Minibinder variants against a TusA family sulfurtransferase from Thermoproteota

Target sequence: MSSDRYSPKVKLDVRGYVCPYPVLMTIKALEGLKPGEVLEVIFDNPPTCENLPPAVKREGHEVISLEDIEPGVWKAMVRKRRL

Starting binder sequence: MKKKHSSRDIRIMADIQDRFMKDPEKKKLFDEFAKKNGGSDIDEFIDKFWAEYPDEVEEVKKEF

The predicted pose of the binder on its target:
């Protein structure tokens, strides 16, 4: 059974955006969440796979998962840090 | 010269991007800047953007 059964509070679709849009849009979306809530991020920019996890972890958030869902499309599940 | 920005700096940059995206003229500027400077290194991008748009950065920093 996969760990992808989380119900994200917000779904952010940033396909079509190049760096730094996906990373910074994710940071901004997380600011609007309550501690412990989950953000789903869909992106198709390959460099974001390397850039997104360090950036959100630098903010104290948890990367629950990062997986490809189609060729060239990824889904990241990020949990907002607790205060 | 700075390689790693603080979490505060990243939040500031995220807010700047959000503001640029909401204004059609500024969105055009941001798109062009990102196309020219949008490598994989977020810290380098912040350095370059803040050097190019210091007034806009200072305006947002006042709110943080």

All structures, and all judgments of whether a change helped or hurt binding, were computed rather than measured.

1. Q17M replaced a glutamine in the binder's first helix that lay against the target's Y21 and L24 and hydrogen-bonded to the Y21 backbone. The substitution was predicted to enhance affinity and became the baseline. Methionine gave up the hydrogen bond but kept both side-chain contacts and reached the target's M25, while binder M21 lost the target's Y17. A flexible nonpolar chain probably suited this hydrophobic patch better than an amide.

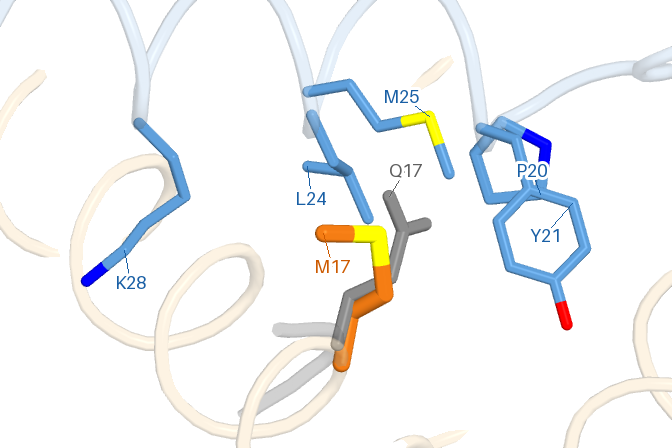
Q17M near the target's Y21, L24 and M25, with the old side chain gray, the new one orange and target residues blue. Throughout, dashed lines are the polar contacts of just the one model drawn; some don't hold up in repeat predictions, and the text doesn't count them.

2. A34S changed a second-helix alanine that rested on the target's Y21. Binding was expected to be on par with the baseline's, and the substitution was not kept. Serine only grazed target residues V18 through Y21, and was presumably small enough to fit without adding much.

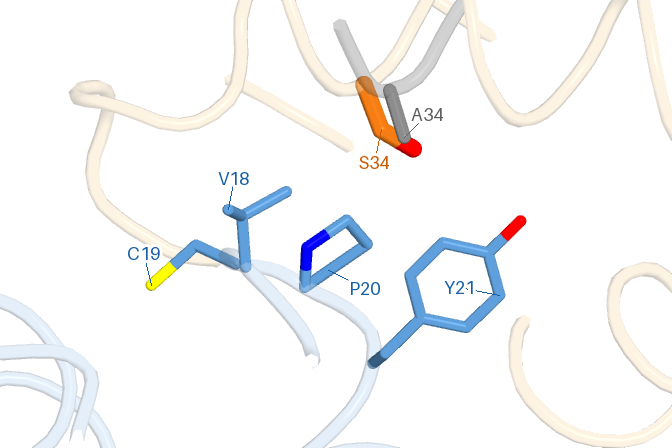
A34S beside the target's V18, C19, P20 and Y21.

3. K4I, S7A and D18E were made together. Loop residue K4 had brushed the target's R58, while first-helix S7 and D18 touched its E59 and K28, respectively. This form was predicted to grip the target more tightly and became the baseline. I4 remained peripheral, A7 contacted both R58 and E59, and E18 gained a salt bridge to K28. Glutamate's longer reach and alanine's preference for helices may both have helped, though neither was tested alone.

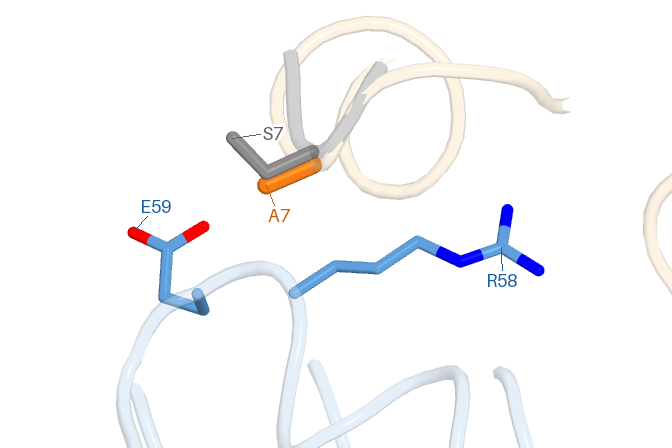
S7A beside the target's R58 and E59.

4. D41S altered a loop aspartate that hardly reached the target's N51. The computed result was equivalent to the baseline, which stayed in place. Serine was just as marginal, suggesting that the interface did not need this negative charge.

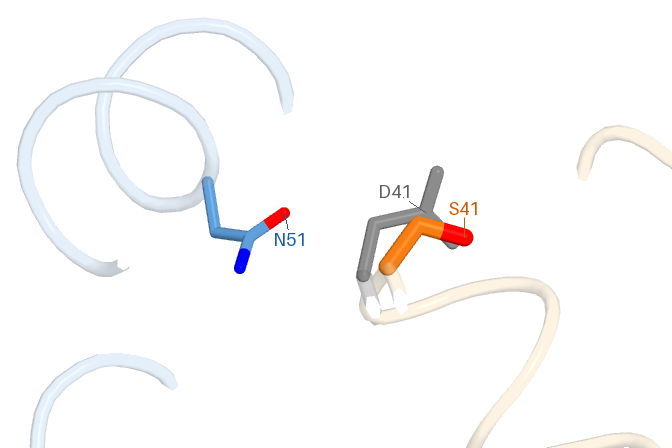
D41S near the target's N51.

5. M21K and A34N changed a first-helix methionine lying on the target's Y21 and the alanine skimming its V18 through Y21. The variant was predicted to be a much weaker binder than the baseline and was dropped. K21 still met Y21 and N34 touched P20, but binder F30 lost P20 and binder E18 lost its salt bridge to the target's K28. A charge at the hydrophobic patch, a bulkier residue at position 34, or both may have disturbed the fit.

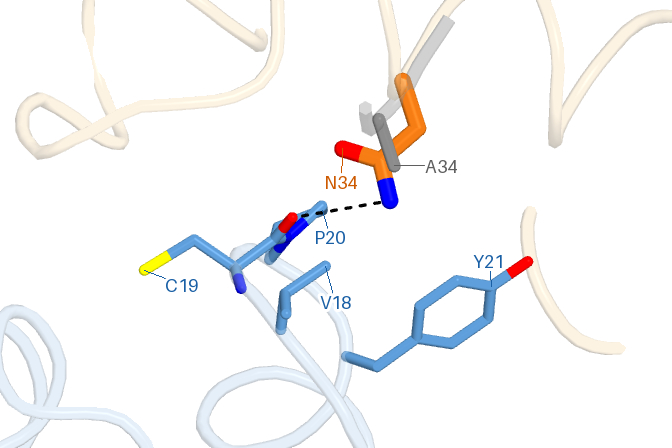
A34N beside the target's V18, C19, P20 and Y21.

6. R11H, D41E and D43N came as a set. First-helix R11 had formed a salt bridge with the target's E59, third-helix D43 had formed one with its R58, and D41 sat loosely near its N51. The set appeared to diminish predicted affinity and was not kept. H11 touched the target's I27 and hydrogen-bonded to its E31 and E59, while N43 only grazed R58 and E41 stayed marginal. The new hydrogen bonds probably could not make up for two lost charge pairs.

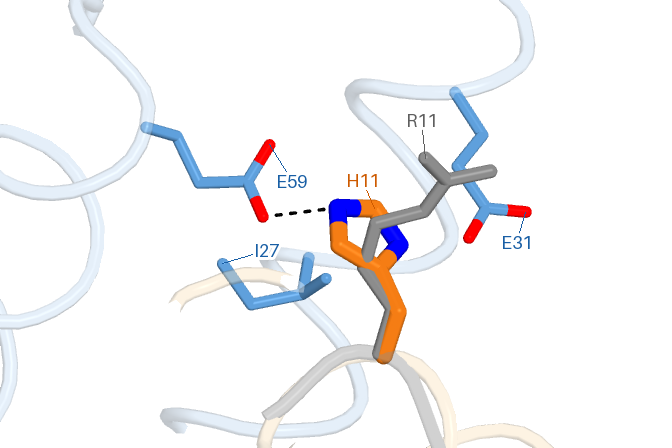
R11H among the target's I27, E31 and E59.

7. D31L replaced a second-helix aspartate that hydrogen-bonded to the target's Y21, and D41E again lengthened the loop residue near its N51. Binding was expected to be weaker than the baseline's, so neither was retained. L31 found no stable contact and E41 remained peripheral. Binder I42 gained the target's P20, but binder F30 came off Y21 and E18 lost its packing against the target's K28. Leucine cannot hydrogen-bond to a tyrosine, a plausible cause, although D41E may have contributed.

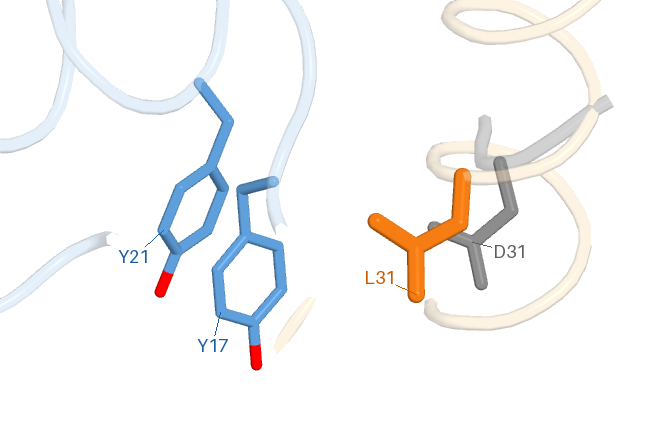
D31L near the target's Y17 and Y21.

8. H5Q, A7F and F30W were combined. Loop residue H5 had a backbone hydrogen bond to the target's R58, A7 touched its R58 and E59, and second-helix F30 covered its P20 and Y21. This form was predicted to hold the target far less tightly and was discarded. Q5 kept the backbone bond, F7 touched only E59, and W30 met the target's L24 instead of P20 and Y21. Binder R11 lost its salt bridge and came near the target's like-charged R81. The two larger rings may have pushed the helices out of position.

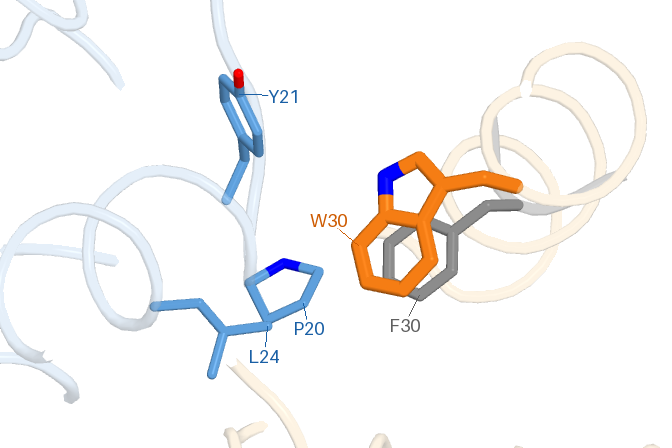
F30W near the target's P20, Y21 and L24.

9. D31E, A34G and D43E changed the hydrogen-bond partner of the target's Y21, the alanine beside its V18 through Y21, and the salt-bridge partner of its R58. The prediction was far worse than for the baseline, which was retained. E43 kept the bridge, but E31 and G34 only brushed the target. Backbone hydrogen bonds appeared from binder F30 and S40 to the target's Y21 and N51, and binder I42 moved from L24 to P20. Binder M21 lost Y21, and F30 lost P20. The longer acid at 31 and a helix-loosening glycine may have unsettled the packing.

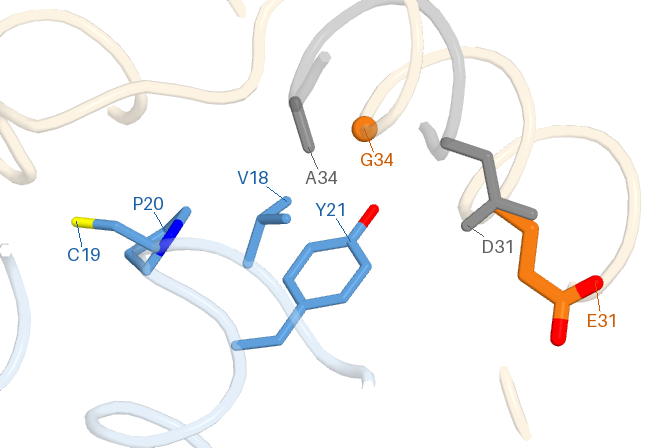
A34G and D31E beside the target's V18, C19, P20 and Y21.

10. I4E and D41S altered two loop residues with only faint contacts, to the target's R58 and N51, respectively. The variant was predicted to bind about as well as the baseline and was not adopted. Both contacts stayed faint. Since D41S alone had also been neutral, position 4 seemed to care little whether it was hydrophobic or acidic.

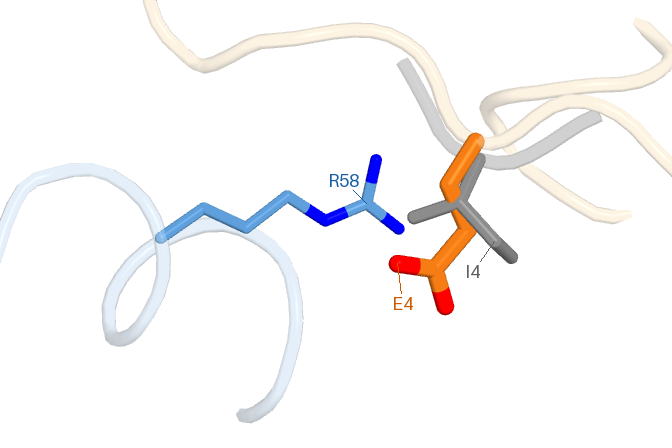
I4E near the target's R58.

11. M13A shortened a first-helix methionine resting on the target's L24, and was paired with D41E near its N51. The pair seemed to lower affinity in the model and was dropped. A13 still touched L24 and E41 remained marginal, but binder I42 lost L24. Removing bulk probably loosened the hydrophobic cluster there. However, D41E appeared only in variants that fared worse, so its own effect could not be excluded.

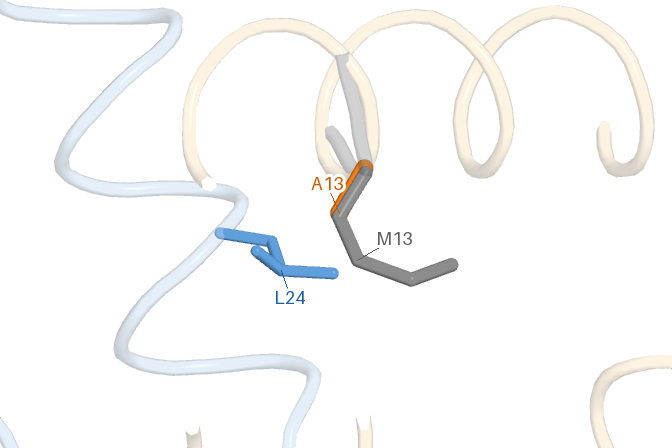
M13A beside the target's L24.

12. I10V, D31N and F45Y were tested together. First-helix I10 had touched the target's I27, A55 and R58, D31 had hydrogen-bonded to its Y21, and third-helix F45 had rested on its P20. Expected binding fell below the baseline's, and the set was not kept. N31 and Y45 preserved their contacts, whereas V10 reached only I27. Valine's shorter reach was the most visible loss, though the missing charge at 31 or the added hydroxyl at 45 could also have mattered.

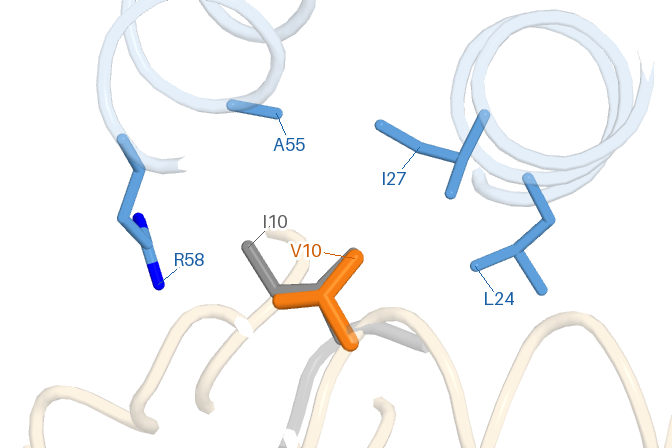
I10V among the target's L24, I27, A55 and R58.

13. E18R and F45H replaced the glutamate paired with the target's K28 and the phenylalanine on its P20. This form was predicted to grip far less tightly and was rejected. The model could not place the binder reliably, so its contacts were unknown. On general chemistry, arginine would repel K28, and histidine would offer proline a smaller, more polar ring.

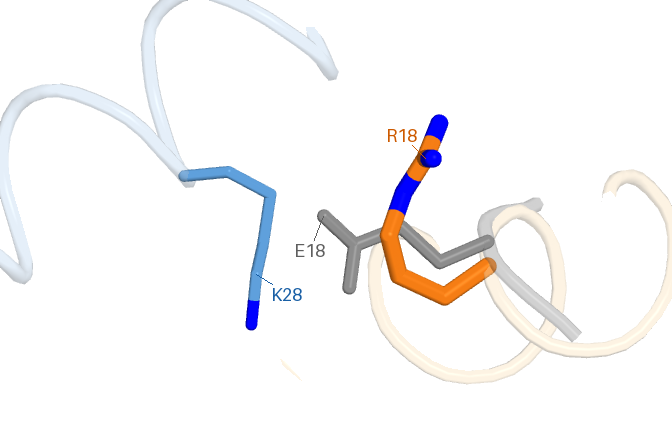
E18R near the target's K28, with the variant laid onto the earlier design's pose.

14. H5Y changed the loop residue whose backbone bonded to the target's R58, and K35Y changed a second-helix lysine with no lasting target contact. The computed result was better than the baseline, and both substitutions were carried forward. Y5 kept the backbone bond and Y35 made no consistent contact, so the contacts did not explain the gain.

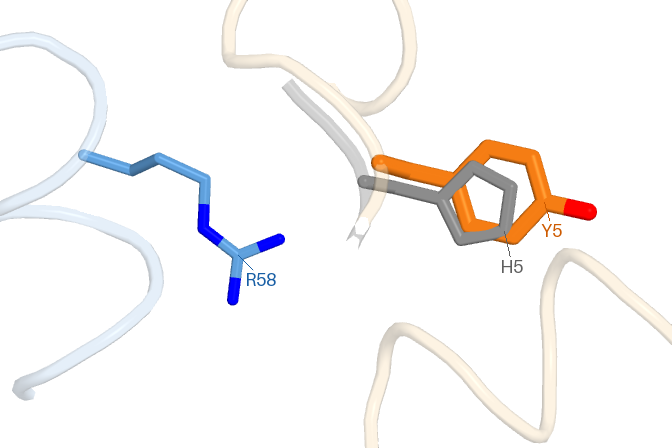
H5Y beside the target's R58.

15. K27H replaced a second-helix lysine that had no stable hold on the target, and G38Y replaced a loop glycine that skimmed the target's C19. The variant was predicted to be a stronger binder and became the baseline. Y38 lay against the target's P47, H27 brushed its Y21, and binder D31 now packed against Y21 too. Aromatic rings pair well with proline, so Y38 plausibly extended the interface, though it was not tested alone.

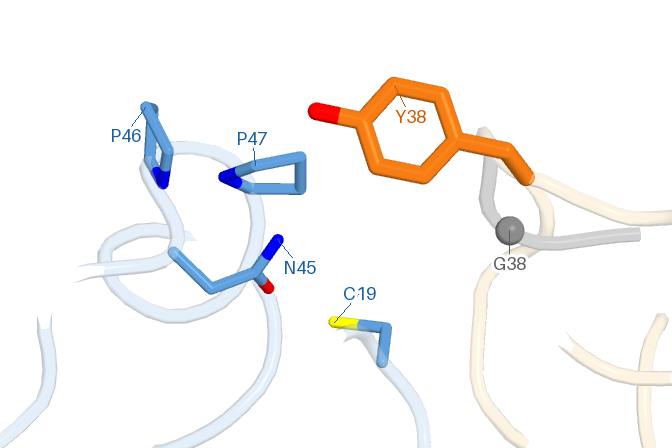
G38Y near the target's C19, N45, P46 and P47.

16. S40K changed a loop serine at the fringe of the target's N51, and E59K changed a glutamate in the binder's fourth helix with no persistent target contact. Together they appeared to enhance predicted affinity and formed the new baseline. K40 made a backbone hydrogen bond to N51, while K59 still lacked a stable contact. Binder Y38 added the target's V18 and C19 and hydrogen-bonded to its N45. The benefit may have been indirect, through a better-seated loop.

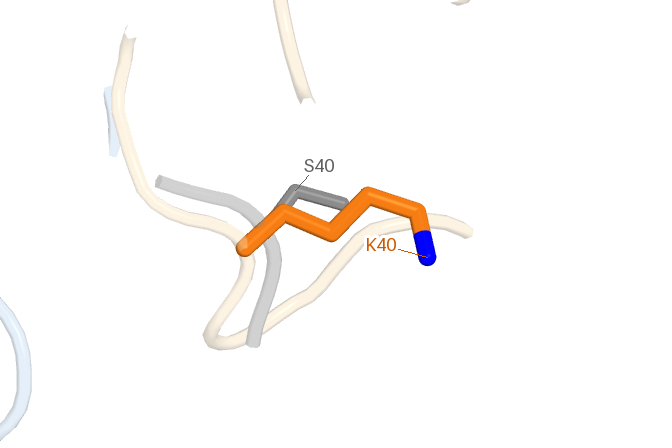
S40K, with no target residue close enough to be drawn.

17. F30M and Y38D removed two rings. F30 had covered the target's P20 and Y21, and Y38 had touched its V18, C19, N45 and P47. Binding was expected to be much weaker than the baseline's, and the pair was dropped. M30 kept only Y21 and D38 merely grazed C19, although binder D31 gained a backbone hydrogen bond to Y21. Losing aromatic cover over both prolines was the likely cost.

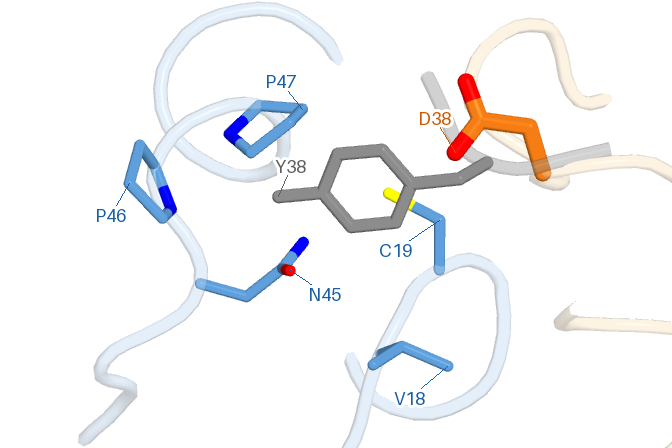
Y38D near the target's V18, C19, N45, P46 and P47.

18. Y38M replaced the same loop tyrosine, and D43Y replaced the aspartate bridged to the target's R58. This form was predicted to hold the target much more loosely and was not kept. M38 touched only the target's V18. Y43 lay against R58 and hydrogen-bonded to it, but without a charge pair. Binder I10 lost R58, and D31 lost its packing on the target's Y21. Methionine probably could not stand in for tyrosine's ring and hydroxyl, and the lost salt bridge may have added to the cost.

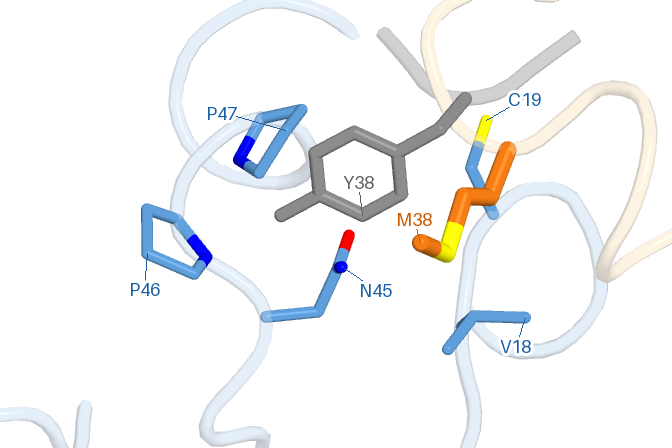
Y38M near the target's V18, C19, N45, P46 and P47.

19. Y5Q changed the residue bonded through its backbone to the target's R58, and I42E changed a third-helix isoleucine resting on its L24. The prediction was worse than for the baseline, which stood. Q5 kept the backbone bond, E42 met the target's V23 instead of L24, and binder I10 lost the target's I27. A carboxylate likely suited this nonpolar surface poorly, though losing Y5 may also have counted.

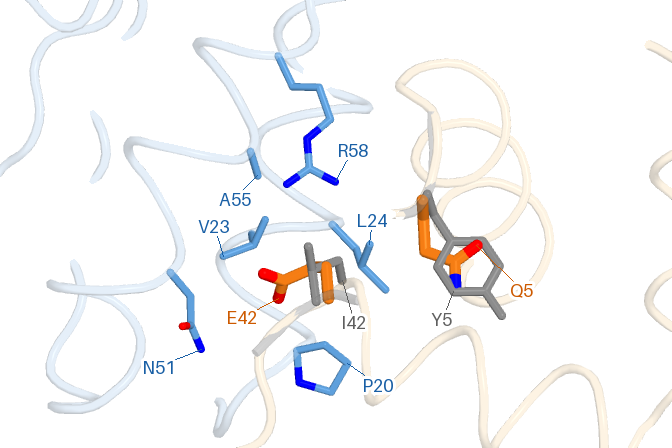
I42E and Y5Q with the target's P20, V23, L24, N51, A55 and R58.

The best design was variant 16, which carried K4I, H5Y, S7A, Q17M, D18E, K27H, K35Y, G38Y, S40K and E59K. It was predicted to bind far better than the starting design, with a confidently modelled interface in which binder Y35 also reached the target's V18.

Final binder sequence: MKKIYSARDIRIMADIMERFMKDPEKHKLFDEFAYKNYGKDIDEFIDKFWAEYPDEVEKVKKEF

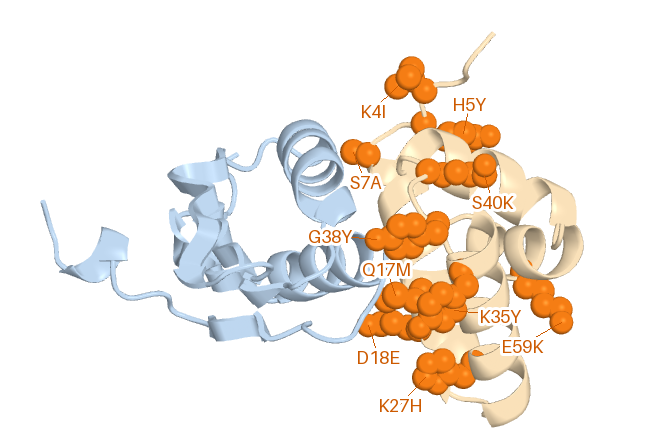
The whole final complex, with the target pale blue, the binder pale orange and side chains that differ from the start as orange spheres.

The predictions favored nonpolar cover for the target's P20, Y21, L24, M25 and I27, supplied by binder I10, M13, A14, M17, M21, F30, I42 and F45. They also favored a tyrosine at binder position 38, spanning the target's V18, C19 and P47 and hydrogen-bonding to its N45. Around this core, they favored complementary charges: binder D15 and E18 for the target's K28, R11 for its E59, and D43 for its R58. Binder D31 provided a short hydrogen-bond partner for the target's Y21, and positions 5 and 40 added backbone bonds to its R58 and N51.

Small residues suited binder positions 7 and 34, with alanine or serine tolerated at 34. Position 4 accepted glutamate, and position 41 accepted serine. Most unfavorable substitutions came in groups, so individual blame remained uncertain. Overall, the predictions argued against putting charges on the hydrophobic patch, shortening the side chains that covered it, replacing F30 or Y38, and neutralizing or reversing the salt bridges.